A nanobody meets a decarboxylase-family protein from Oenococcus oeni, swap by swap

Target, an orotidine 5'-phosphate decarboxylase / HUMPS family protein, possibly one domain of it: MKLQAAIDRRSLQETIELAKKLDPIIDIVEIGTSAIKDFGFAALKNLKSEFHHAEILFDIKTNDEGDYEFKSGYKAGADILTVMGAMDLSTLKKTYQVSQDFHRDMFIDLMAMK
Starting binder, a nanobody: EVQLVESGGGLVQPGGSLRLSCAASGSTSGIETMAWYRQAPGKGRELVAGILIDDIPAYADSVKGRFTISRDNAKNTLYLQMNSLRPEDTAVYYCAFTTEVSLKEEDFDYWGQGTLVTVSS

Predicted structure:
Amino acid sequence: MKLQAAIDRRSLQETIELAKKLDPIIDIVEIGTSAIKDFGFAALKNLKSEFHHAEILFDIKTNDEGDYEFKSGYKAGADILTVMGAMDLSTLKKTYQVSQDFHRDMFIDLMAMK
Amino acid sequence: EVQLVESGGGLVQPGGSLRLSCAASGSTSGIETMAWYRQAPGKGRELVAGILIDDIPAYADSVKGRFTISRDNAKNTLYLQMNSLRPEDTAVYYCAFTTEVSLKEEDFDYWGQGTLVTVSS
């Protein structure tokens, strides 16, 4: 069993503070889609170095430009990135290949699946 | 001293929904974490979801995306909205409160008596 908590729709400073407080308590700290859009990867790139227990998930919900977005997210310190499951197969293949190249993880978001 | 009373359990078909409530009475001063646990027959009690530090919700991976934990500050009530229920969600559900910033079962000071949820066709 893994415990996951999401931080979203807060200031950058609050997001970093909460993420660091959650690190010893839960298994996956998720930075939500709105937070990623508000701050960008550059503002979050040092967060991983402050962690000692949890994995960091950036909920970027990639739907195109998969190799660029996944490279950027992993370089910014994500352990896990998300891709929309309703994407065409080429996007899923590109994101999967980038996750393998970085030896990191991806989750497929099933919210829009038919 | 805090007293917790769960309600909202019942019999529901797979795919159905239920909303559990946990009413807190007495002094809730100093409570930092509130959680729902569940215990299936013959199994240990396991964490389902919690609210901690600044109302951040946390979920076990088995329920994430299906369950939503929330609270009503004005009524000292903790809720668990359970959607897309499965037979494996069948358990007695407990609410629990602690003064610690923790999701470890042994750190919880106050426990309700539980409400039974049965998911069966």

The site on the target is mostly greasy. Its strands supply Leu3, Gln4, Ala5, Ala6, Ile7 and Phe107, its helices Leu18, Lys21 and Leu22, and its loops Met1, Lys2, Arg10, Ile25 and Ile26. The binder covers it mainly with CDR2 (the second variable loop), helped by CDR3 and nearby framework. Framework Leu47 rests on target Leu3, and framework Asp61 bonds to Lys2. Numbering runs sequentially along each chain.

Structures and outcomes alike are computed, not measured: each swap is judged by how a structure prediction model rates the resulting interface. Every round changes the best design so far, called the baseline.

Q: Round 1 makes I56F and L103V. Ile56, in CDR2, lightly touches target Ala5, Ala6, Ile7, Arg10, Leu18 and Leu22. Leu103, in CDR3, sits against Leu3 and Ile25. Does a larger aromatic at 56, with a trimmed 103, suit the site?

A: The pair is predicted to bind far worse, and the baseline stays. The model no longer settles on a placement for the binder, so there are no new contacts to read. Phe's bulk may be too much at 56, but two swaps came together.

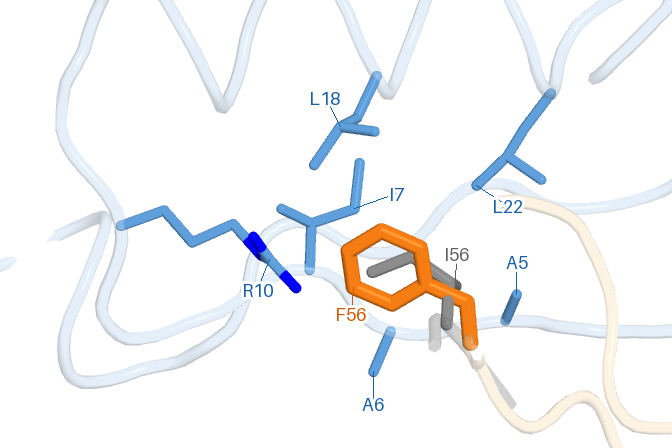
I56F in close-up, with the old side chain gray, the new one orange and target residues Ala5, Ala6, Ile7, Arg10, Leu18 and Leu22 blue. In every panel, a dashed line is a polar contact in that particular model; the text counts only contacts that most of the models share.

Q: Round 2 keeps L103V but pairs it with D54T. CDR2's Asp54 forms a salt bridge with target Arg10, and its backbone also hydrogen-bonds to Arg10. What happens when the charge goes?

A: The pair is predicted to be harmless, with binding about level, so the baseline stays. Thr54 keeps the backbone bond but not the salt bridge. Val103 still meets Leu3 but loses Ile25, while neighboring Val101 gains Lys21. The charge may matter less than the backbone bond.

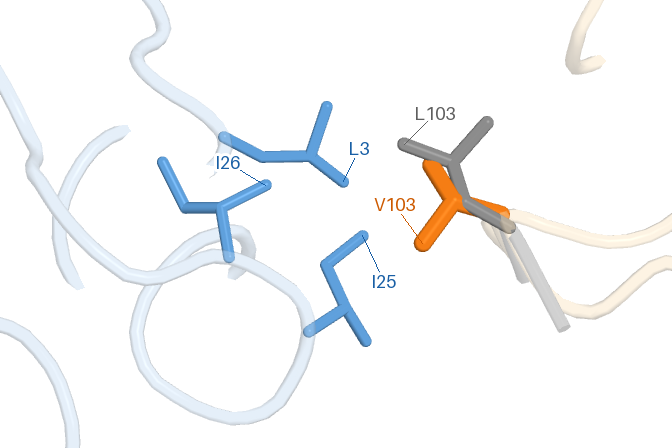
L103V in close-up, beside target Leu3, Ile25 and Ile26.

Q: Round 3 stays greasy with I53V and I56L. In CDR2, Ile53 lies on target Leu18 and Lys21, and Ile56 has its light contacts nearby. Are such close relatives interchangeable?

A: The modelled interface deteriorates badly, and the baseline stays. No reliable placement emerges, so the contacts cannot say which swap hurts. Small differences in size or shape may count here.

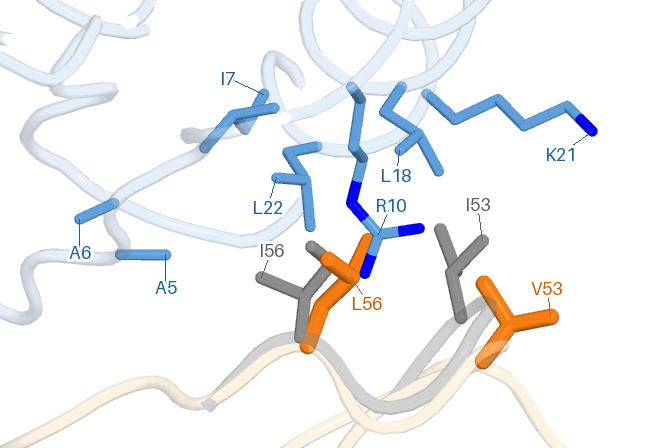
I56L and I53V laid onto the earlier design's pose, near target Ala5, Ala6, Ile7, Arg10, Leu18, Lys21 and Leu22.

Q: Round 4 tries I56Y, again with L103V. Ile56 and Leu103 have the same contacts as before. Can an aromatic carrying a hydroxyl work at 56?

A: Predicted affinity falls sharply, and the baseline stays. Once more the binder has no dependable position. L103V was harmless beside D54T, so suspicion leans towards Tyr56, perhaps for its size, though this is not isolated.

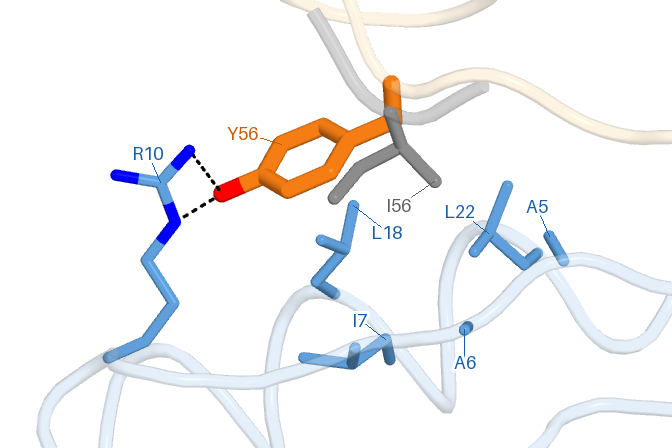
I56Y in close-up, with target Ala5, Ala6, Ile7, Arg10, Leu18 and Leu22.

Q: Round 5 makes L52F and Y59I, both in CDR2. Leu52 sits on target Leu22, and Tyr59 shares a backbone-to-backbone hydrogen bond with Gln4. Does more greasy surface help?

A: The double swap is predicted to diminish binding, and the baseline stays. Phe52 reaches both Leu22 and Ile25, and Ile59 keeps its backbone bond. However, Ile53 loses Lys21 and Asp54 loses its salt bridge with Arg10. The larger Phe may disturb its neighbors.

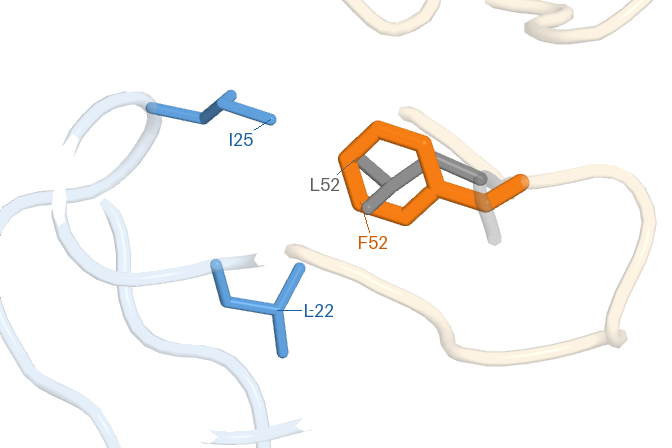
L52F in close-up, with target Leu22 and Ile25.

Q: Round 6 makes D55G and I56V. CDR2's Asp55 has no steady contact with the target, while Ile56 makes only light ones. What do two smaller side chains do?

A: The pair is predicted to bind better and becomes the new baseline. Val56 now rests on Leu18, and Gly55 grazes Arg10. A slimmer greasy residue may fit better at 56, but the two swaps share the credit.

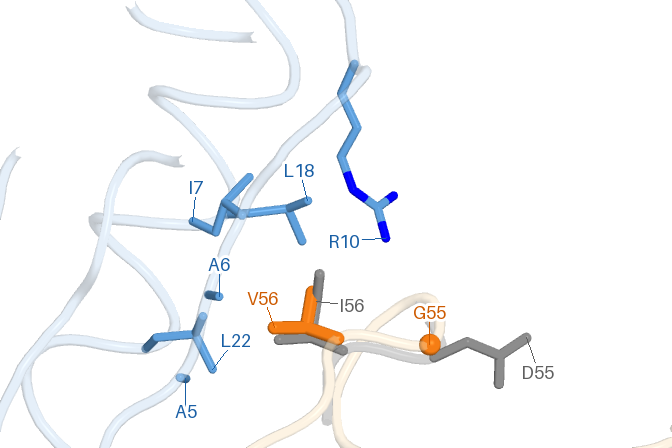
I56V and D55G in close-up, with target Ala5, Ala6, Ile7, Arg10, Leu18 and Leu22.

Q: Round 7 makes A58P and Y59Q. CDR2's Ala58 lies against target Ala5, and Tyr59 holds its backbone bond with Gln4. Can this stretch take a proline and a polar side chain?

A: The combination is predicted to be very harmful, and the baseline stays. The model finds no trustworthy arrangement. Proline's rigidity may be a poor match for this stretch, but Y59Q changed too.

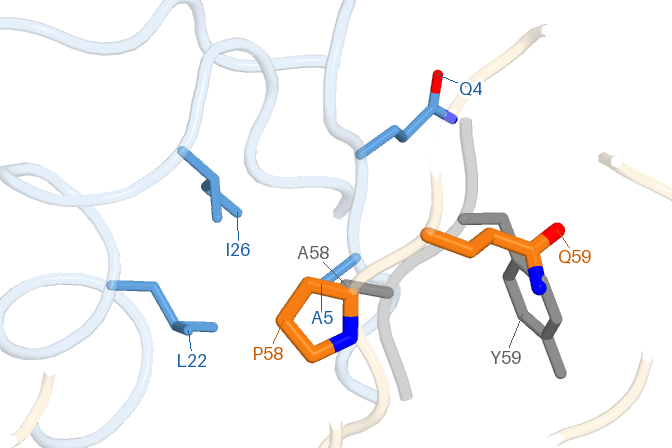
A58P and Y59Q in close-up, with target Gln4, Ala5, Leu22 and Ile26.

Q: Round 8 makes V56L and P57S. Val56 rests on target Leu18, and CDR2's Pro57 lightly touches Gln4, Ala5 and Ala6. Is there room for a longer greasy side chain?

A: Binding is predicted to be far worse, so the baseline stays. Leu56 does reach Leu22 as well as Leu18, and Ser57 keeps the light touches, but neighboring Ala58 loses Ala5. Leu's extra size may crowd the loop, though P57S may contribute.

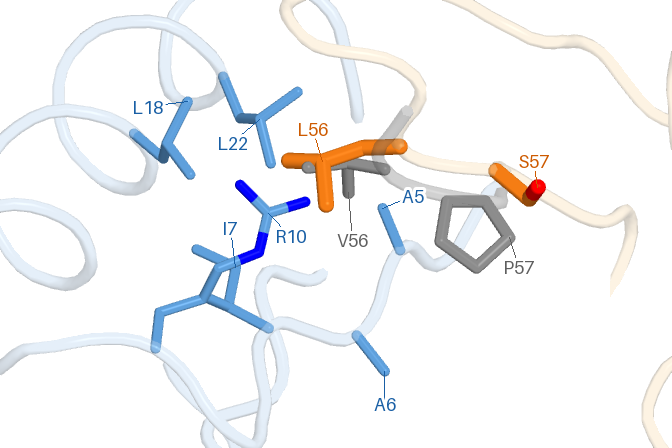
V56L and P57S in close-up, with target Ala5, Ala6, Ile7, Arg10, Leu18 and Leu22.

Q: Round 9 makes I53T and Y59K. Ile53 covers target Leu18 and Lys21, while Tyr59 is tied by its backbone to Gln4. How do two more polar choices fare?

A: Predicted affinity drops steeply, and the baseline stays. Thr53 has no steady contact. Lys59 keeps the backbone bond, Leu52 gains Lys21, and framework Lys64 gains a hydrogen bond to Gln4. Those gains do not make up the loss, perhaps because Thr is smaller and more polar than Ile.

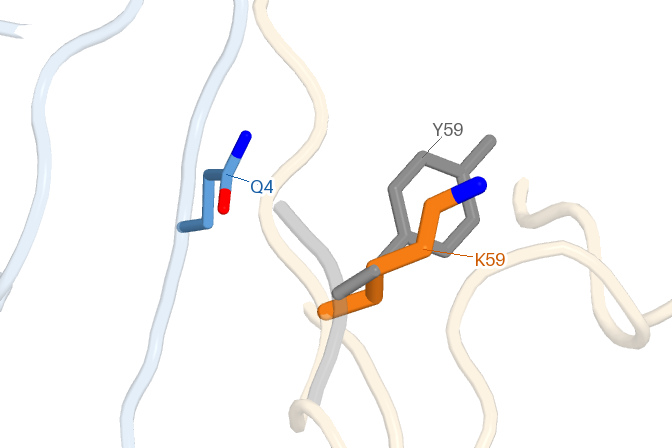
Y59K in close-up, with target Gln4.

Q: Round 10 puts tyrosine at two places, L52Y and L103Y. Leu52 sits on target Leu22, and Leu103 on Leu3. Do aromatics with a polar tip suit these spots?

A: The modelled interface deteriorates heavily, leaving the baseline in place. No firm placement survives to inspect. Tyr is bulkier and more polar than Leu, which may suit neither spot, but the pair cannot be separated.

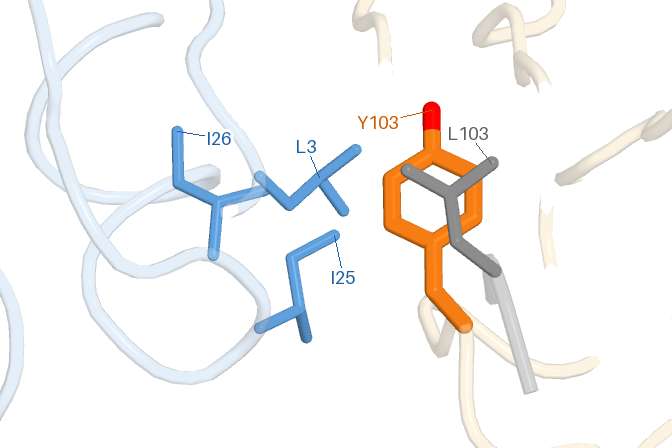
L103Y in close-up, with target Leu3, Ile25 and Ile26.

Q: Round 11 makes L52K and A58P. Leu52 touches target Leu22, and Ala58 touches Ala5. Would a positive charge be welcome at 52?

A: The swaps are predicted to be severely harmful, and the baseline stays. The binder's position is again uncertain. A charge facing greasy Leu22 is a plausible problem, but A58P shares the blame.

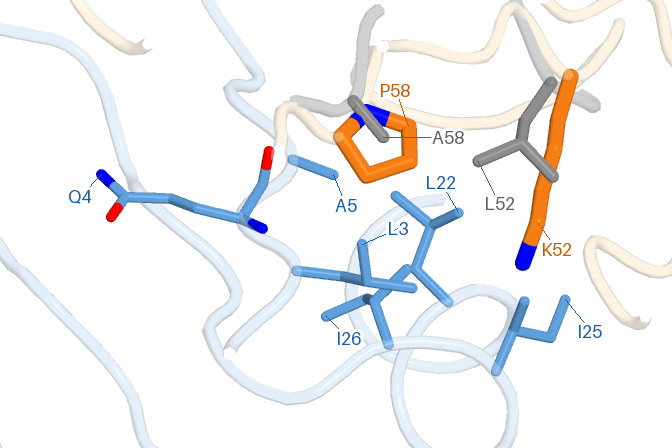
L52K and A58P laid onto the earlier design's pose, with target Leu3, Gln4, Ala5, Leu22, Ile25 and Ile26.

Q: Round 12 makes G55S and A58P. Gly55 only grazes target Arg10, and Ala58 rests on Ala5. How does the proline do beside a mild partner?

A: Binding is predicted to be much worse, and the baseline stays. Yet Ser55 still grazes Arg10, Pro58 touches Ala5 and Ile26, and Leu52 adds Ile25. The contacts do not explain the fall.

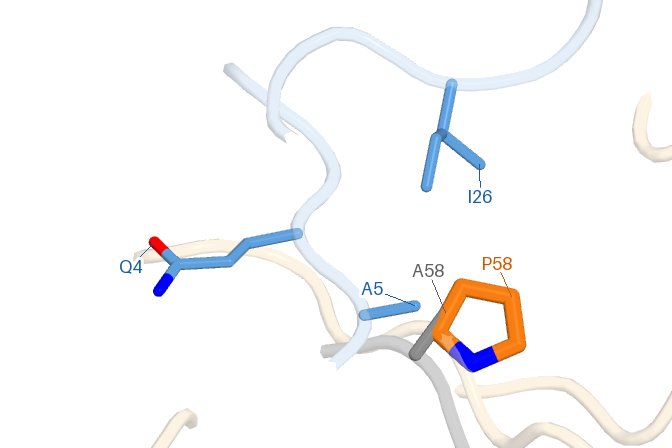
A58P in close-up, with target Gln4, Ala5 and Ile26.

Q: Round 13 makes I53T and V101K. Ile53 covers target Leu18 and Lys21, and CDR3's Val101 brushes Ile25. What follows when both turn more polar?

A: Predicted affinity falls a long way, and the baseline stays. Thr53 again lacks steady contact, while Lys101 still brushes Ile25. The lost greasy contact at 53 is a likely reason, though V101K is not cleared.

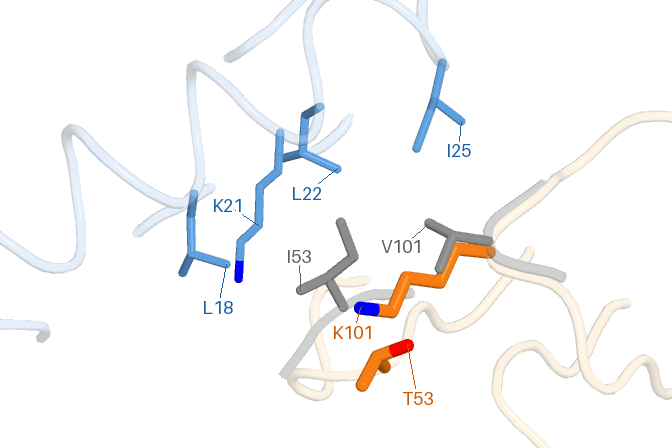
I53T and V101K in close-up, with target Leu18, Lys21, Leu22 and Ile25.

Q: Round 14 makes a single swap, Y59R. Tyr59 offers target Gln4 a backbone-to-backbone hydrogen bond. What might a long, charged side chain add?

A: Y59R is predicted to boost binding and becomes the new baseline. Arg59 keeps that bond, adds another hydrogen bond to Gln4 and lies against it. Ile53 gains Leu22, while Lys64 lets go of Gln4. A long polar side chain plausibly suits polar Gln4.

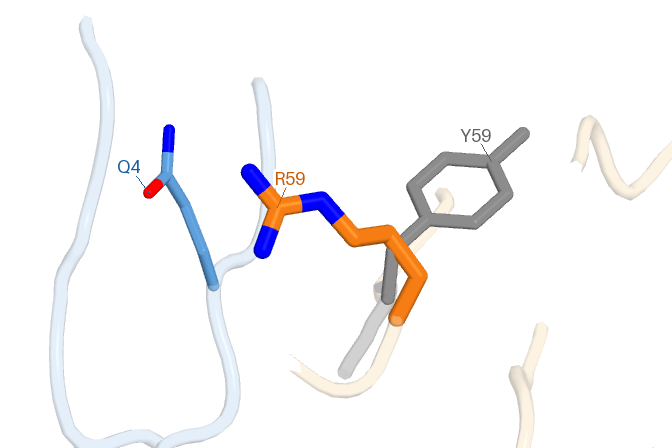
Y59R in close-up, with target Gln4.

Q: Round 15 is also a single swap, P57W. In this baseline, Pro57 shares a backbone-to-backbone hydrogen bond with target Ala6. Can a large aromatic take its place?

A: P57W is predicted to be very harmful, and the baseline stays. Trp57 keeps only light touches on Gln4, Ala5 and Ala6, and Ile53 loses Leu18, Lys21 and Leu22. Asp54 gains Leu18 and a salt bridge with Lys21, and Val101 gains Lys21, but this is not enough. Trp's bulk probably shifts the loop.

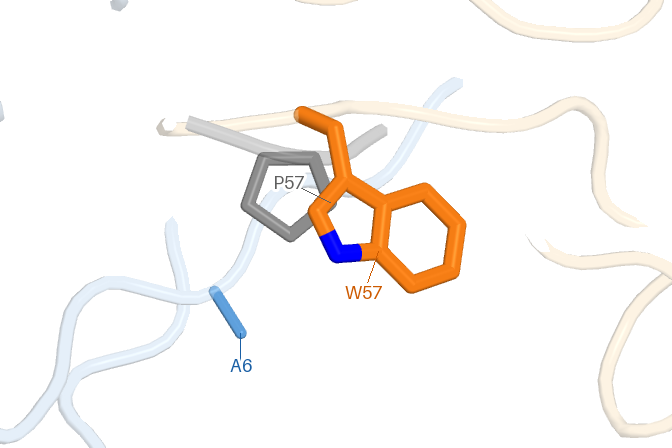
P57W in close-up, with target Ala6.

Q: Round 16 makes G55S and P57N. Gly55 grazes target Arg10, and Pro57 has its backbone bond with Ala6. Is a small polar residue at 57 gentler?

A: The pair is predicted to bind worse, and the baseline stays. Ser55 still grazes Arg10, but Asn57 loses the Ala6 bond, Ala58 loses Ala5, and Arg59 loses its added bond to Gln4. Losing proline's stiffness may loosen this stretch, though G55S came along.

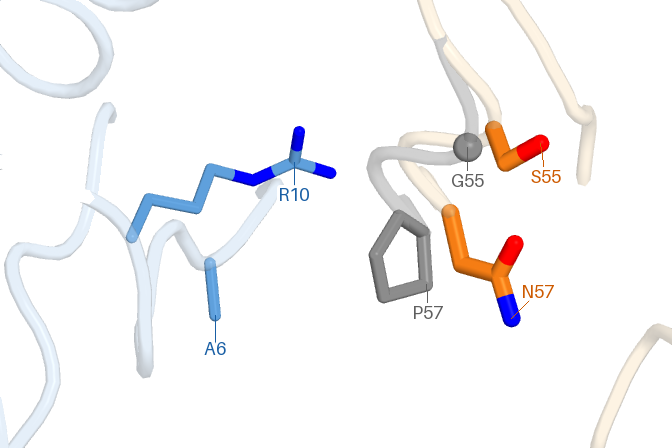
P57N and G55S in close-up, with target Ala6 and Arg10.

Q: Round 17 makes L52R and L103P. Leu52 now meets target Leu22 and Ile25, and Leu103 meets Leu3. Arg helps at 59, so does it help at 52?

A: The modelled interface deteriorates greatly, and the baseline stays. The model cannot place the binder with any assurance. Arg's charge is an unlikely match for Leu22 and Ile25, but L103P may also do harm.

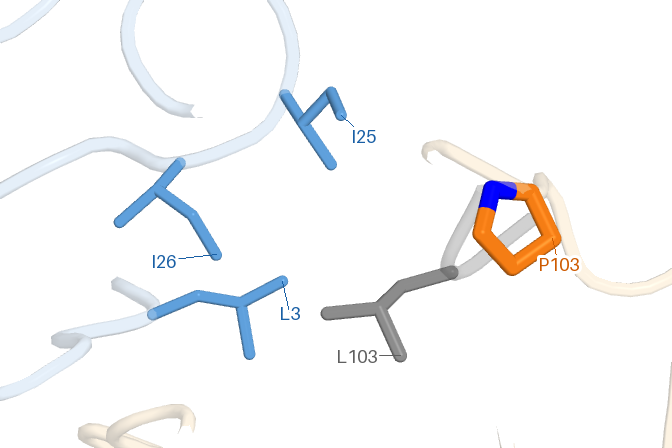
L103P laid onto the earlier design's pose, with target Leu3, Ile25 and Ile26.

Q: Round 18 makes L52Y and V56T. Leu52 meets target Leu22 and Ile25, and Val56 meets Leu18 and Leu22. Thr is close to Val in size but more polar. Is size enough?

A: Binding is predicted to be far worse, and the baseline stays. The pose is lost, so no contacts can be compared. Added polarity at two greasy spots may be the trouble, but neither swap is isolated.

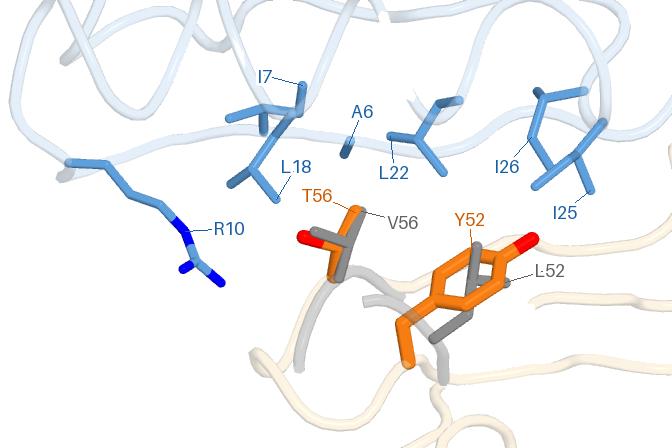
V56T and L52Y laid onto the earlier design's pose, with target Ala6, Ile7, Arg10, Leu18, Leu22, Ile25 and Ile26.

Q: Round 19 makes T33I and D54G. CDR1's Thr33 has no steady contact. Asp54 holds target Arg10 by salt bridge and backbone bond, but lies close to Glu14, which is also negative. What does removing the charge do?

A: The pair is predicted to be helpful and becomes the new baseline. Gly54 keeps the backbone bond, Ile33 brushes Ile25, and Val56 gains Ala5 and Ile7, although Arg59 loses its added bond to Gln4. Relief from Glu14 may contribute, as may the greasier Ile33.

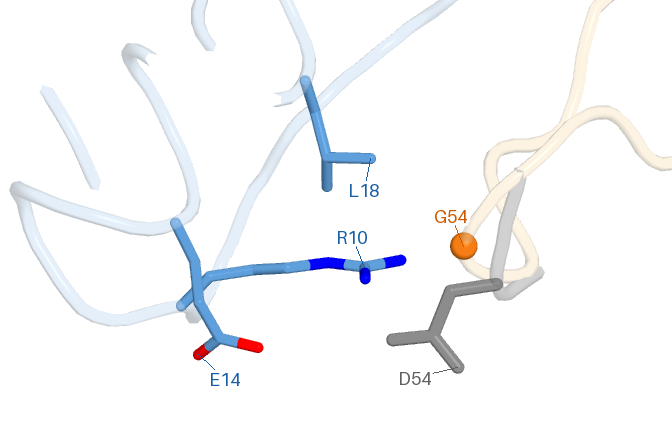
D54G in close-up, with target Arg10, Glu14 and Leu18.

The last baseline is the best design overall, predicted to bind far better than the start. It carries T33I, D54G, D55G, I56V and Y59R: EVQLVESGGGLVQPGGSLRLSCAASGSTSGIEIMAWYRQAPGKGRELVAGILIGGVPARADSVKGRFTISRDNAKNTLYLQMNSLRPEDTAVYYCAFTTEVSLKEEDFDYWGQGTLVTVSS

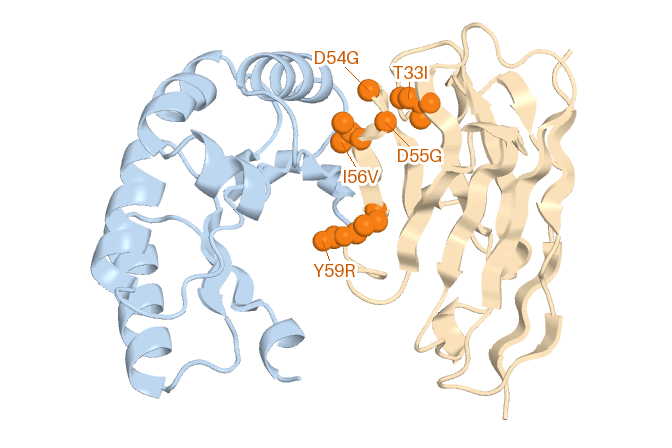
The whole final complex, with the target pale blue, the binder pale orange and the side chains that differ from the start shown as orange spheres.

What does this target want from a binder? The predictions favor a CDR2 that is greasy, compact and closely fitted. Position 52 should stay Leu, against Leu22: Phe, Tyr, Lys and Arg all came with losses, though always beside another swap. Position 53 favors Ile, over Lys21 and Leu22; Thr fell twice, and even Val fell alongside I56L. Position 56 favors Val, among Ala5, Ile7, Leu18 and Leu22, while larger or more polar choices fared badly in pairs.

Position 57 favors Pro, with its backbone bond to Ala6; Trp is the clearest thing to avoid, since it was tested alone. Ala58 is best left alone, as proline there failed with three different partners. Position 59 favors Arg, which improved the prediction by itself and lies along Gln4. At 54, the backbone bond to Arg10 seems to matter more than a negative charge, which would also sit near Glu14. At 103, Leu is the safe choice; Val looks tolerable, while Tyr and Pro remain doubtful. Framework Leu47, Ala60 and Asp61, never changed, keep their hold on Leu3, Met1 and Lys2.